# A helical minibinder against an SprT-like domain

The target was an SprT-like domain-containing protein from Acidobacteriota, and the sequence used may represent a single domain of it. Its binding site lay mostly on helices, where a stretch of nonpolar side chains was bordered by charged ones.

Target sequence: MTKAALKHHRQRVRRALEYVKKRLKLDHEFVVVAGEPKEQFGLLDIQRSDRGTEDKKTWIVTFDADLVAGETMQALRRHAFHEMLHALTWPLFDETEAAIRRIPDSRVRQEVLSRALDARENIVYDLERKVGPLAFPHLPWNEP

The binder was a 68-residue miniprotein with two helices.

Starting binder sequence: DDDESLERARRIIRRVEALVERRAPLLRRFRDRNGDAFSDDDGDDDVDSPEDFIDDLFRAFERRILSL

This is the structural model for those sequences.
Amino acid sequence: MTKAALKHHRQRVRRALEYVKKRLKLDHEFVVVAGEPKEQFGLLDIQRSDRGTEDKKTWIVTFDADLVAGETMQALRRHAFHEMLHALTWPLFDETEAAIRRIPDSRVRQEVLSRALDARENIVYDLERKVGPLAFPHLPWNEP
Amino acid sequence: DDDESLERARRIIRRVEALVERRAPLLRRFRDRNGDAFSDDDGDDDVDSPEDFIDDLFRAFERRILSL
């Protein structure tokens, strides 16, 4: 993929995030970066960029350029909302992972981590299904 | 109507933020006890294991979300 195509798709991802932010009156700040082509998992991934700045939180959104190139703007907006829900619930799951790391038995630690990751995704999907049609009625919530 | 639905969506989002703010300190308190000496065994057995505490917290949080 060319540098110009990467810049184009980065701007599409940014617009999707800003659309969601504006619609829900959120104050998150984003830095959008292209991910490594080989190690990407999923279309978008969000991470908190700096734990030391408490007044403003910047979120790093990494995108898979090849997957994004195949997506409509409506699909990008839906995925951007999904990632925003991770950002909104981040403090709970951040503390959960920190607590899990204190478990001394490695088998128990891995089982609890697996359950916590599943629960995190289920909560985000539940929120997405409840809120998405209310806030974004024209997006395709009944996905294939 | 579209404006009413959007306002409800915004209310749910604010309540999610409030729920997260209320629940995160409970996990920090649990983490601090586990990091110090979890086996101090103070009695009440509200949380017999880390896995049960985490499961119960997420289950309670999900119930709150579904009720919004």

The binder's first helix ran from target L134 and A135, past L88 and P91, to E95 and R102. Its second helix returned from target I103 and V108, past A116 and I123, toward K130. All structures and changes in binding described here came from computation, not from experiment. Each variant added an edit to the running best, initially the starting binder, and was compared with it.

## Around target E95 and I100

The edit I54M, in the binder's second helix, reduced predicted binding. Isoleucine had packed against target I100 and V112, whereas methionine lay against T96. Binder F38 reached target I103, but binder L27 lost T96. A compact, branched side chain probably suited this nonpolar patch better than a long, flexible one.

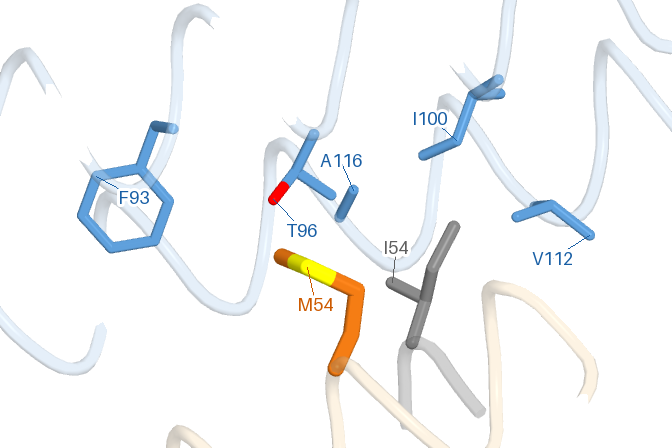
I54M near target T96, I100 and V112, with the old side chain in gray, the new one in orange and target residues in blue. Dashes in these pictures mark polar contacts in a single prediction; some don't hold up in repeat predictions, and the text doesn't count them.

With R28Q, in the first helix, predicted binding was unchanged. Arginine had packed against target E95 and formed a salt bridge with it, while glutamine made no lasting contact. Binder R23 moved onto target P91, L92 and E95, which may have offset both this loss and the lighter packing of binder L27 and R31. The starting design remained the running best.

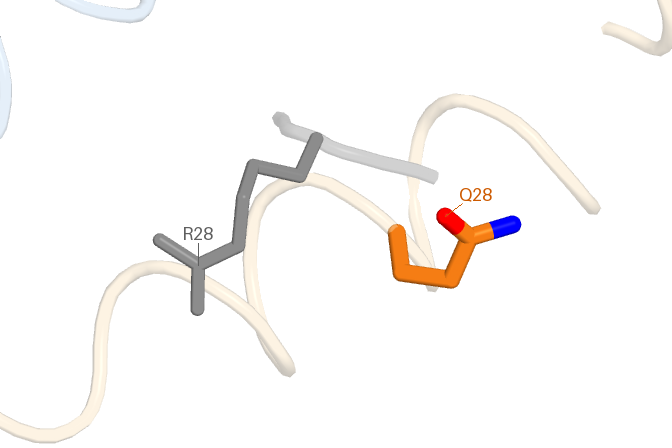
R28Q, with the old binder superimposed on the new pose and no target residue near enough to be drawn.

## The second helix and the C-terminus

L68M, at the binder's C-terminus, also left predicted binding about where it was. The backbone of L68 had formed a hydrogen bond with target K130, which methionine only grazed, and binder I54 slipped off target V112. Neither contact appeared essential.

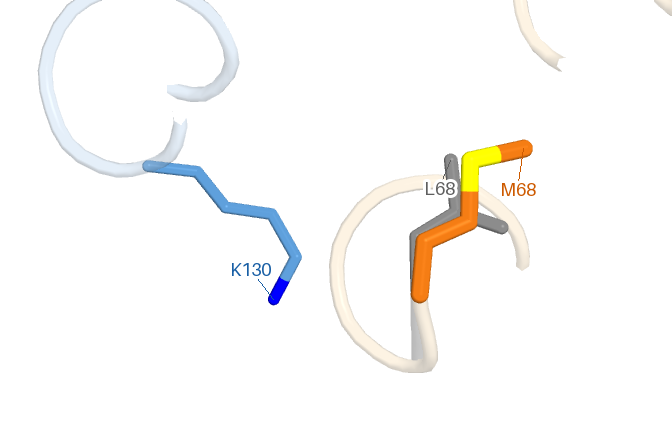
L68M beside target K130.

Predicted binding was unchanged by E62Y. Binder E62 had sat close to target D126, placing like charges together. Tyrosine removed that pairing, hydrogen-bonded to D126 and packed against both it and target I123. These contacts looked favorable but brought no clear gain, so the edit was not kept.

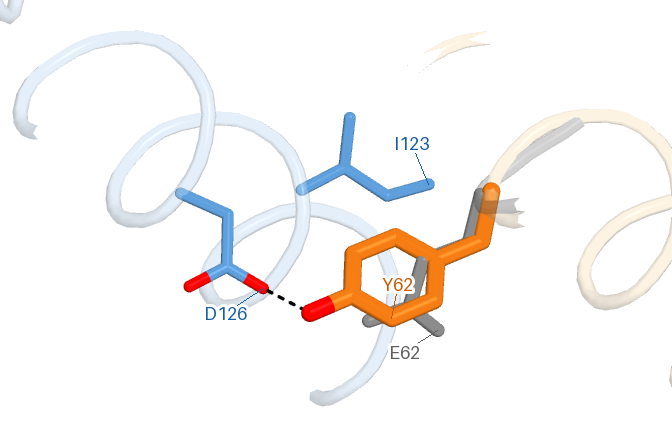
E62Y with target I123 and D126.

L68Y reduced predicted binding. The backbone hydrogen bond to target K130 survived, while binder I54 lost target V112 and binder F58 lost target T96. Since L68M had shed the V112 contact without penalty, and the tyrosine itself bonded just as leucine had, the local contacts offered no clear explanation.

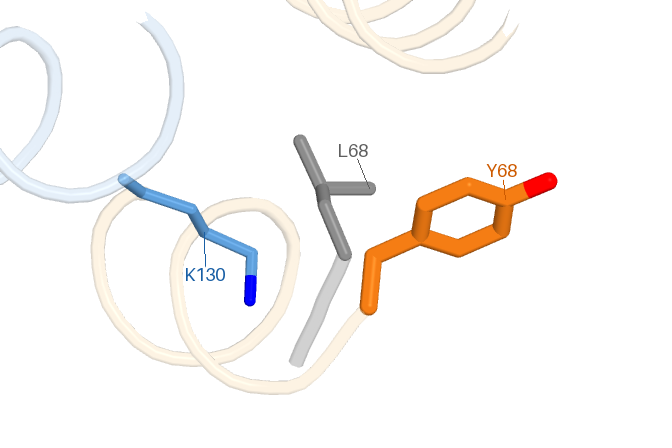
L68Y beside target K130.

F58I improved predicted binding and became the running best. In the middle of the second helix, phenylalanine had spread across target L92, F93, T96, A116 and A119, whereas isoleucine touched only T96 and A116. Binder I54 gained target A99 and binder E62 gained I123, although binder P50 left I103. Like charges also separated, binder E62 from target D126 and binder R8 from target K130. The smaller side chain may have let the helix settle more comfortably, suggesting that fit mattered more here than the breadth of contact.

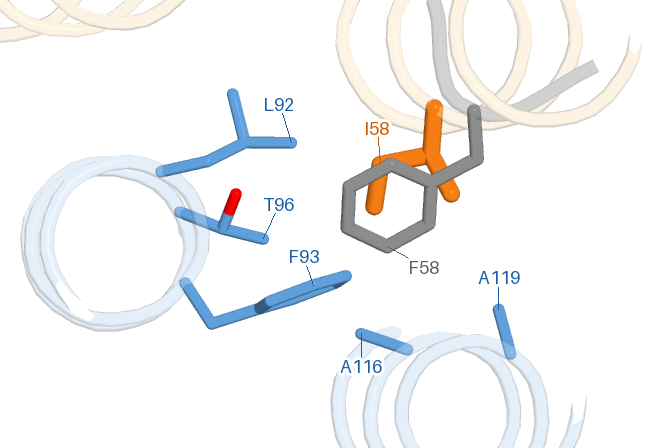
F58I among target L92, F93, T96, A116 and A119.

## The first helix, facing target L88 and K25

On the F58I background, V20N reduced predicted binding. Valine had packed against target T89, P91 and L92. Asparagine kept P91 and formed a hydrogen bond to the backbone of target L88, while small packing gains and losses appeared elsewhere. The new bond probably could not repay the cost of taking an amide out of water and placing it on a largely nonpolar surface.

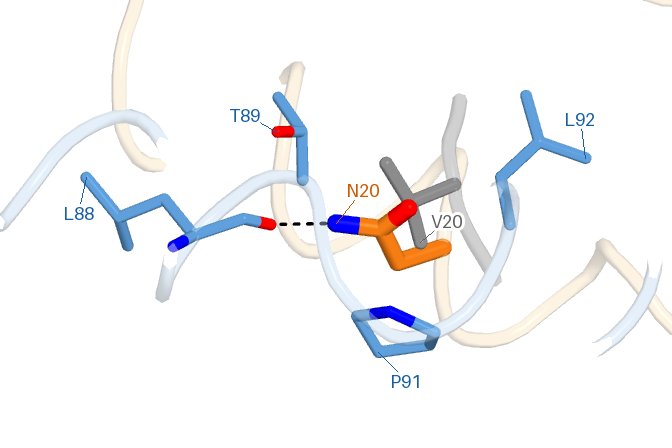
V20N with target L88, T89, P91 and L92.

E17D caused a large reduction in predicted binding. Glutamate had packed against target L88, but aspartate, shorter by a methylene group, hardly reached it. Binder V20 also lost target L92, while binder A24 gained P91. Because the charge was the same, the likely causes were the shorter reach and aspartate's poorer tendency to form a helix.

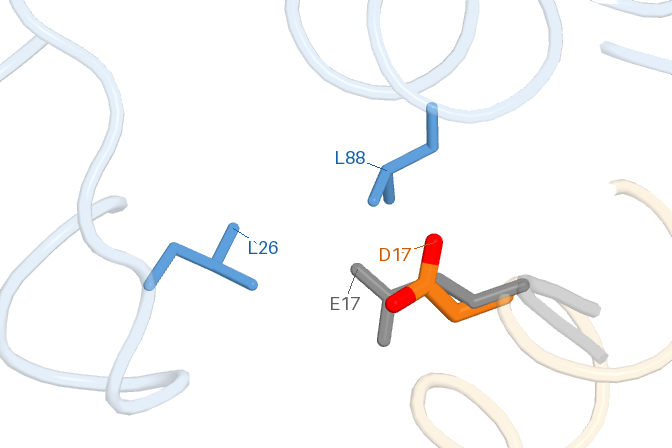
E17D near target L26 and L88.

Predicted binding was also sharply reduced by R10E. Binder R10 had donated a hydrogen bond to the backbone of target R23, while lying against the like-charged target K25. Glutamate formed a salt bridge with K25 but could not donate that hydrogen bond. The backbone interaction was apparently worth more than an exposed charge pair, perhaps because it held this end of the helix in place.

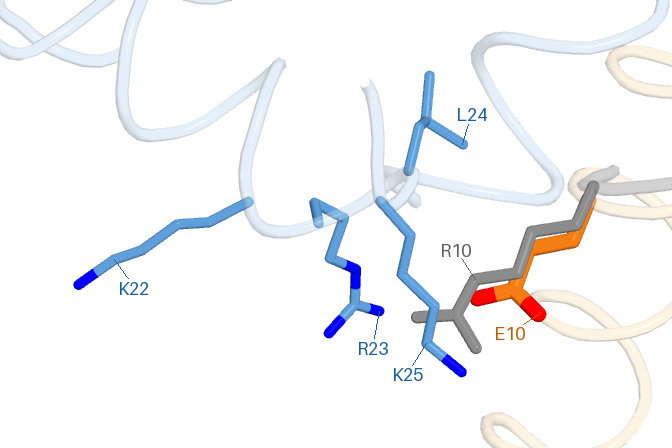
R10E beside target K22, R23, L24 and K25.

E17A reduced predicted binding, though less severely than E17D had. Alanine likewise made only glancing contact with target L88, and binder A24 again gained P91. Alanine favors helices, so the shared loss pointed to the packing of glutamate's longer side chain against the leucine. F58I remained the only edit carried forward.

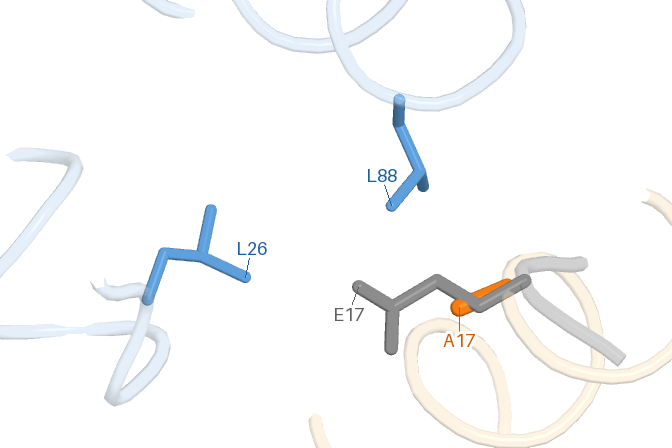
E17A near target L26 and L88.

## From target D126 to the face bearing R102

With E62R, predicted binding improved. In the running best, binder E62 had packed only against target I123. Arginine kept that contact, added target N122 and formed a salt bridge with D126, although binder I58 lost T96. A long, positive side chain could both lie along the target helix and complement its aspartate. That charge pairing may explain why arginine helped where neutral tyrosine had not, though tyrosine was tried before F58I. The running best became F58I/E62R.

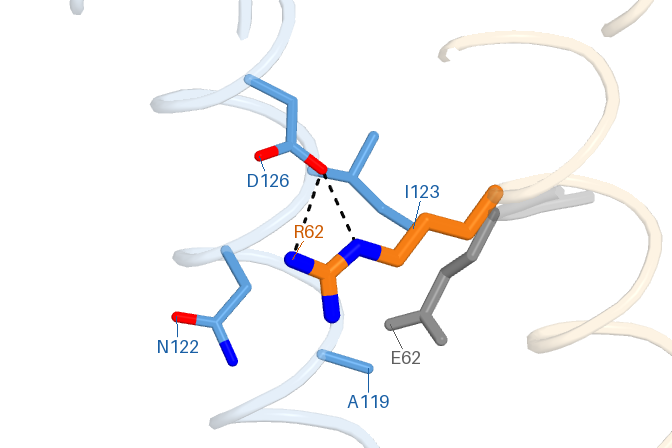
E62R with target A119, N122, I123 and D126.

G35E, toward the end of the first helix, made no appreciable difference to predicted binding. Glycine had scarcely touched target R102, and glutamate formed a salt bridge with it. Binder F38 gained target I103 as binder R31 lost A99. At this edge of the site, water probably competed well for both charges. The edit was not retained.

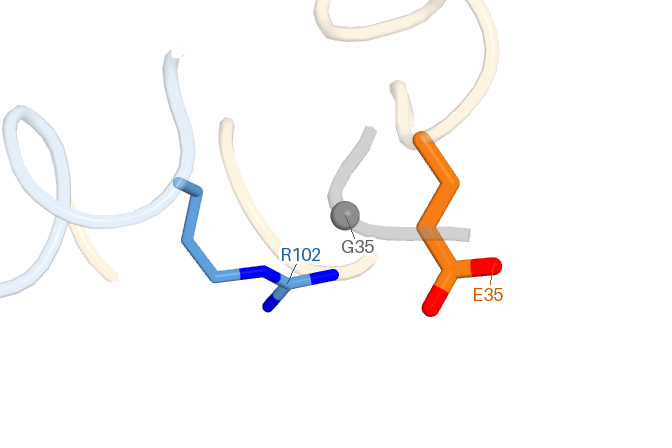
G35E beside target R102.

L27Y greatly reduced predicted binding. Tyrosine packed against the same target residues as leucine: L92, E95 and T96. Elsewhere, binder I54 and I58 regained target V112 and T96, respectively, and binder R31 moved away from the charge of target R102. These contacts did not account for the loss, though the rigid ring and its hydroxyl may have fitted poorly in a space suited to leucine.

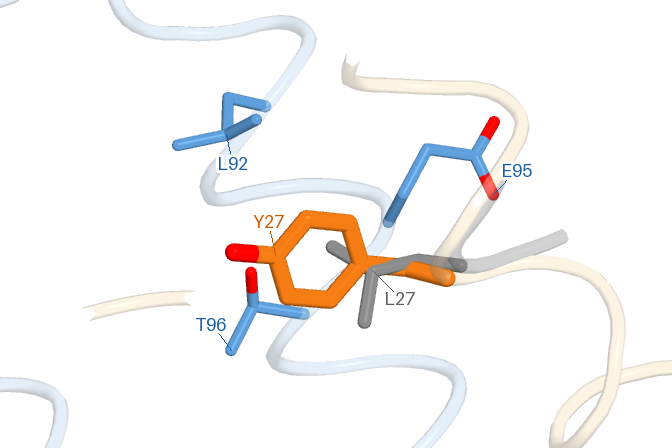
L27Y against target L92, E95 and T96.

## The N-terminus and the surroundings of target L92

S5P left predicted binding unchanged. Proline packed against target L134 as serine had, and binder I54 picked up target V112. Proline is often tolerated in the first turn of a helix, where its missing backbone NH matters little, and that probably applied here.

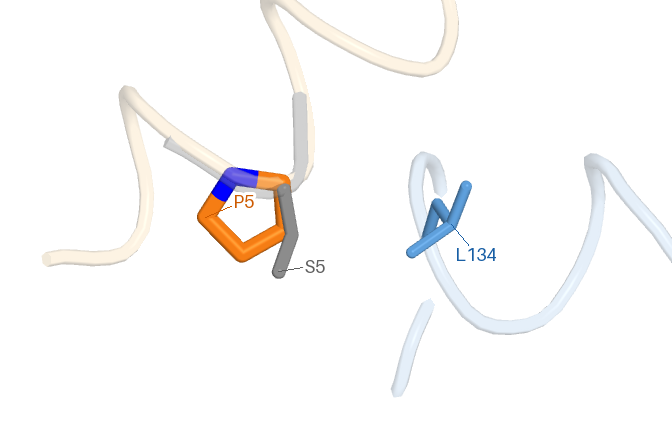
S5P beside target L134.

V20N, now tried on F58I/E62R, reduced predicted binding by a wide margin. Valine had touched target T89 and P91; asparagine kept only P91, this time without a hydrogen bond to L88. Binder L27 lost target T96 and binder R28 lost its hold on E95, despite added packing along the second helix. On both backgrounds, position 20 seemed to need a nonpolar side chain.

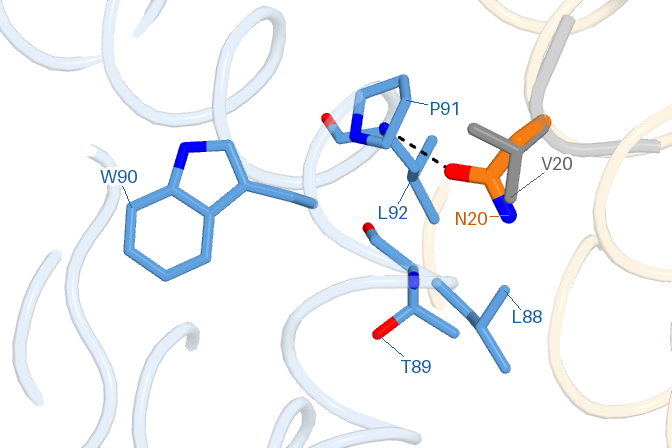
V20N with target L88, T89, W90, P91 and L92.

Predicted binding held steady with the binder edit R23A. Both arginine and alanine merely brushed target L92, and no other contacts changed. The long, charged side chain apparently contributed little in this pose.

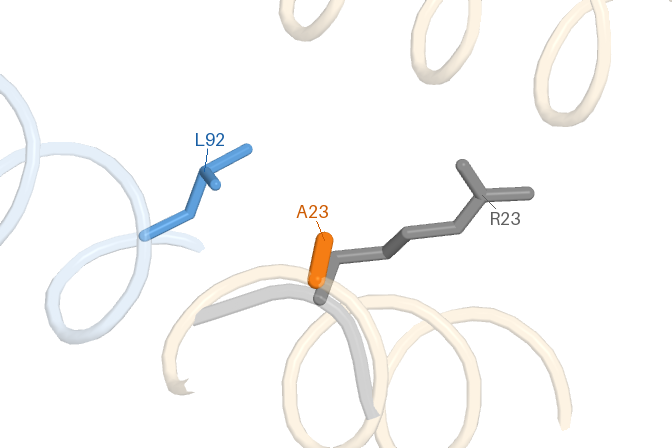
Binder edit R23A near target L92.

L57T, in the second helix, likewise left predicted binding unchanged. Leucine had been only marginally in touch with target L92, and threonine had no persistent contact. There was probably little interface packing to lose.

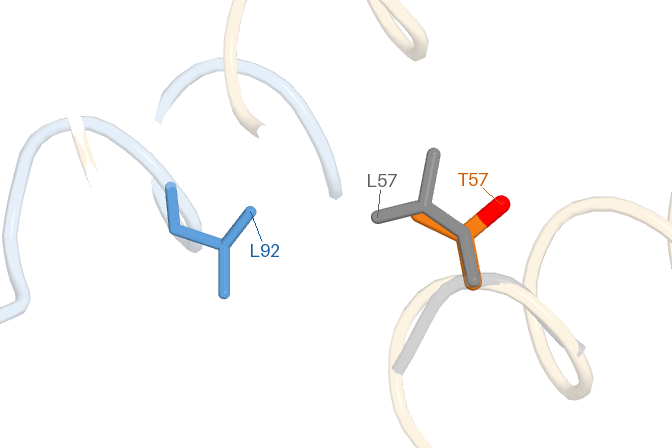
L57T near target L92.

Reversing a charge with R31D produced no clear change in predicted binding. Binder R31 had formed a salt bridge with target E95 and packed against A98, A99 and the like-charged R102. Aspartate gave up E95 and the alanines but formed a salt bridge with R102. Lying between oppositely charged target residues, this position seemed able to trade one partner for the other. The running best stayed F58I/E62R.

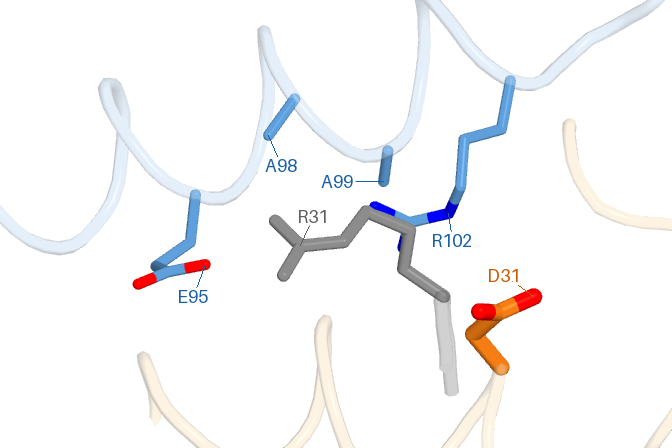
R31D with target E95, A98, A99 and R102.

## The interface as a whole

The best design overall was F58I/E62R. Its predicted binding was greatly improved over that of the starting binder, and its interface was modelled with confidence.

Final binder sequence: DDDESLERARRIIRRVEALVERRAPLLRRFRDRNGDAFSDDDGDDDVDSPEDFIDDLIRAFRRRILSL

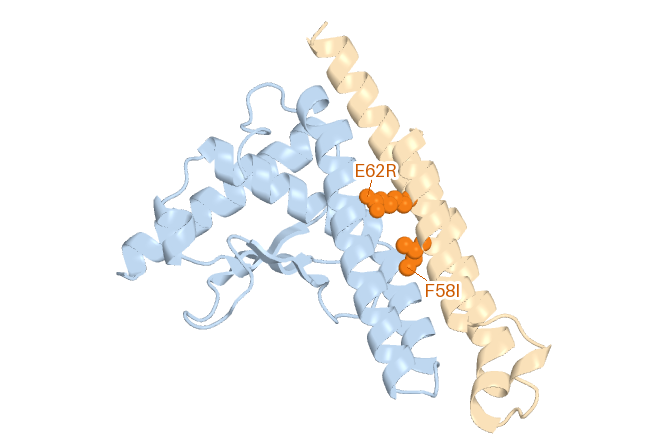
The final complex, with the target in pale blue, the binder in pale orange and the side chains that differ from the start as orange spheres.

The predictions favored aliphatic side chains of moderate size at the center of the interface: binder V20 against target T89 and P91, L27 against L92 and T96, I54 against A99 and I100, and I58 against A116. Binder L6, A9, I12, I13, V16, F61 and I65 extended this nonpolar face, but were never edited.

Among the polar positions, the predictions favored arginine at binder position 10, hydrogen-bonded to the backbone of target R23; glutamate at 17, long enough to pack against target L88; and arginine at 62, paired with target D126. Binder positions 5, 23, 28, 31, 35 and 57 tolerated the edits tried, and new salt bridges to target R102 brought no net gain.

The choices they disfavored were the aromatic residues tried at binder positions 27, 58 and 68, methionine at 54, asparagine at 20, a short side chain at 17, and a charge reversal at 10 that gave up the hydrogen bond to the target's backbone.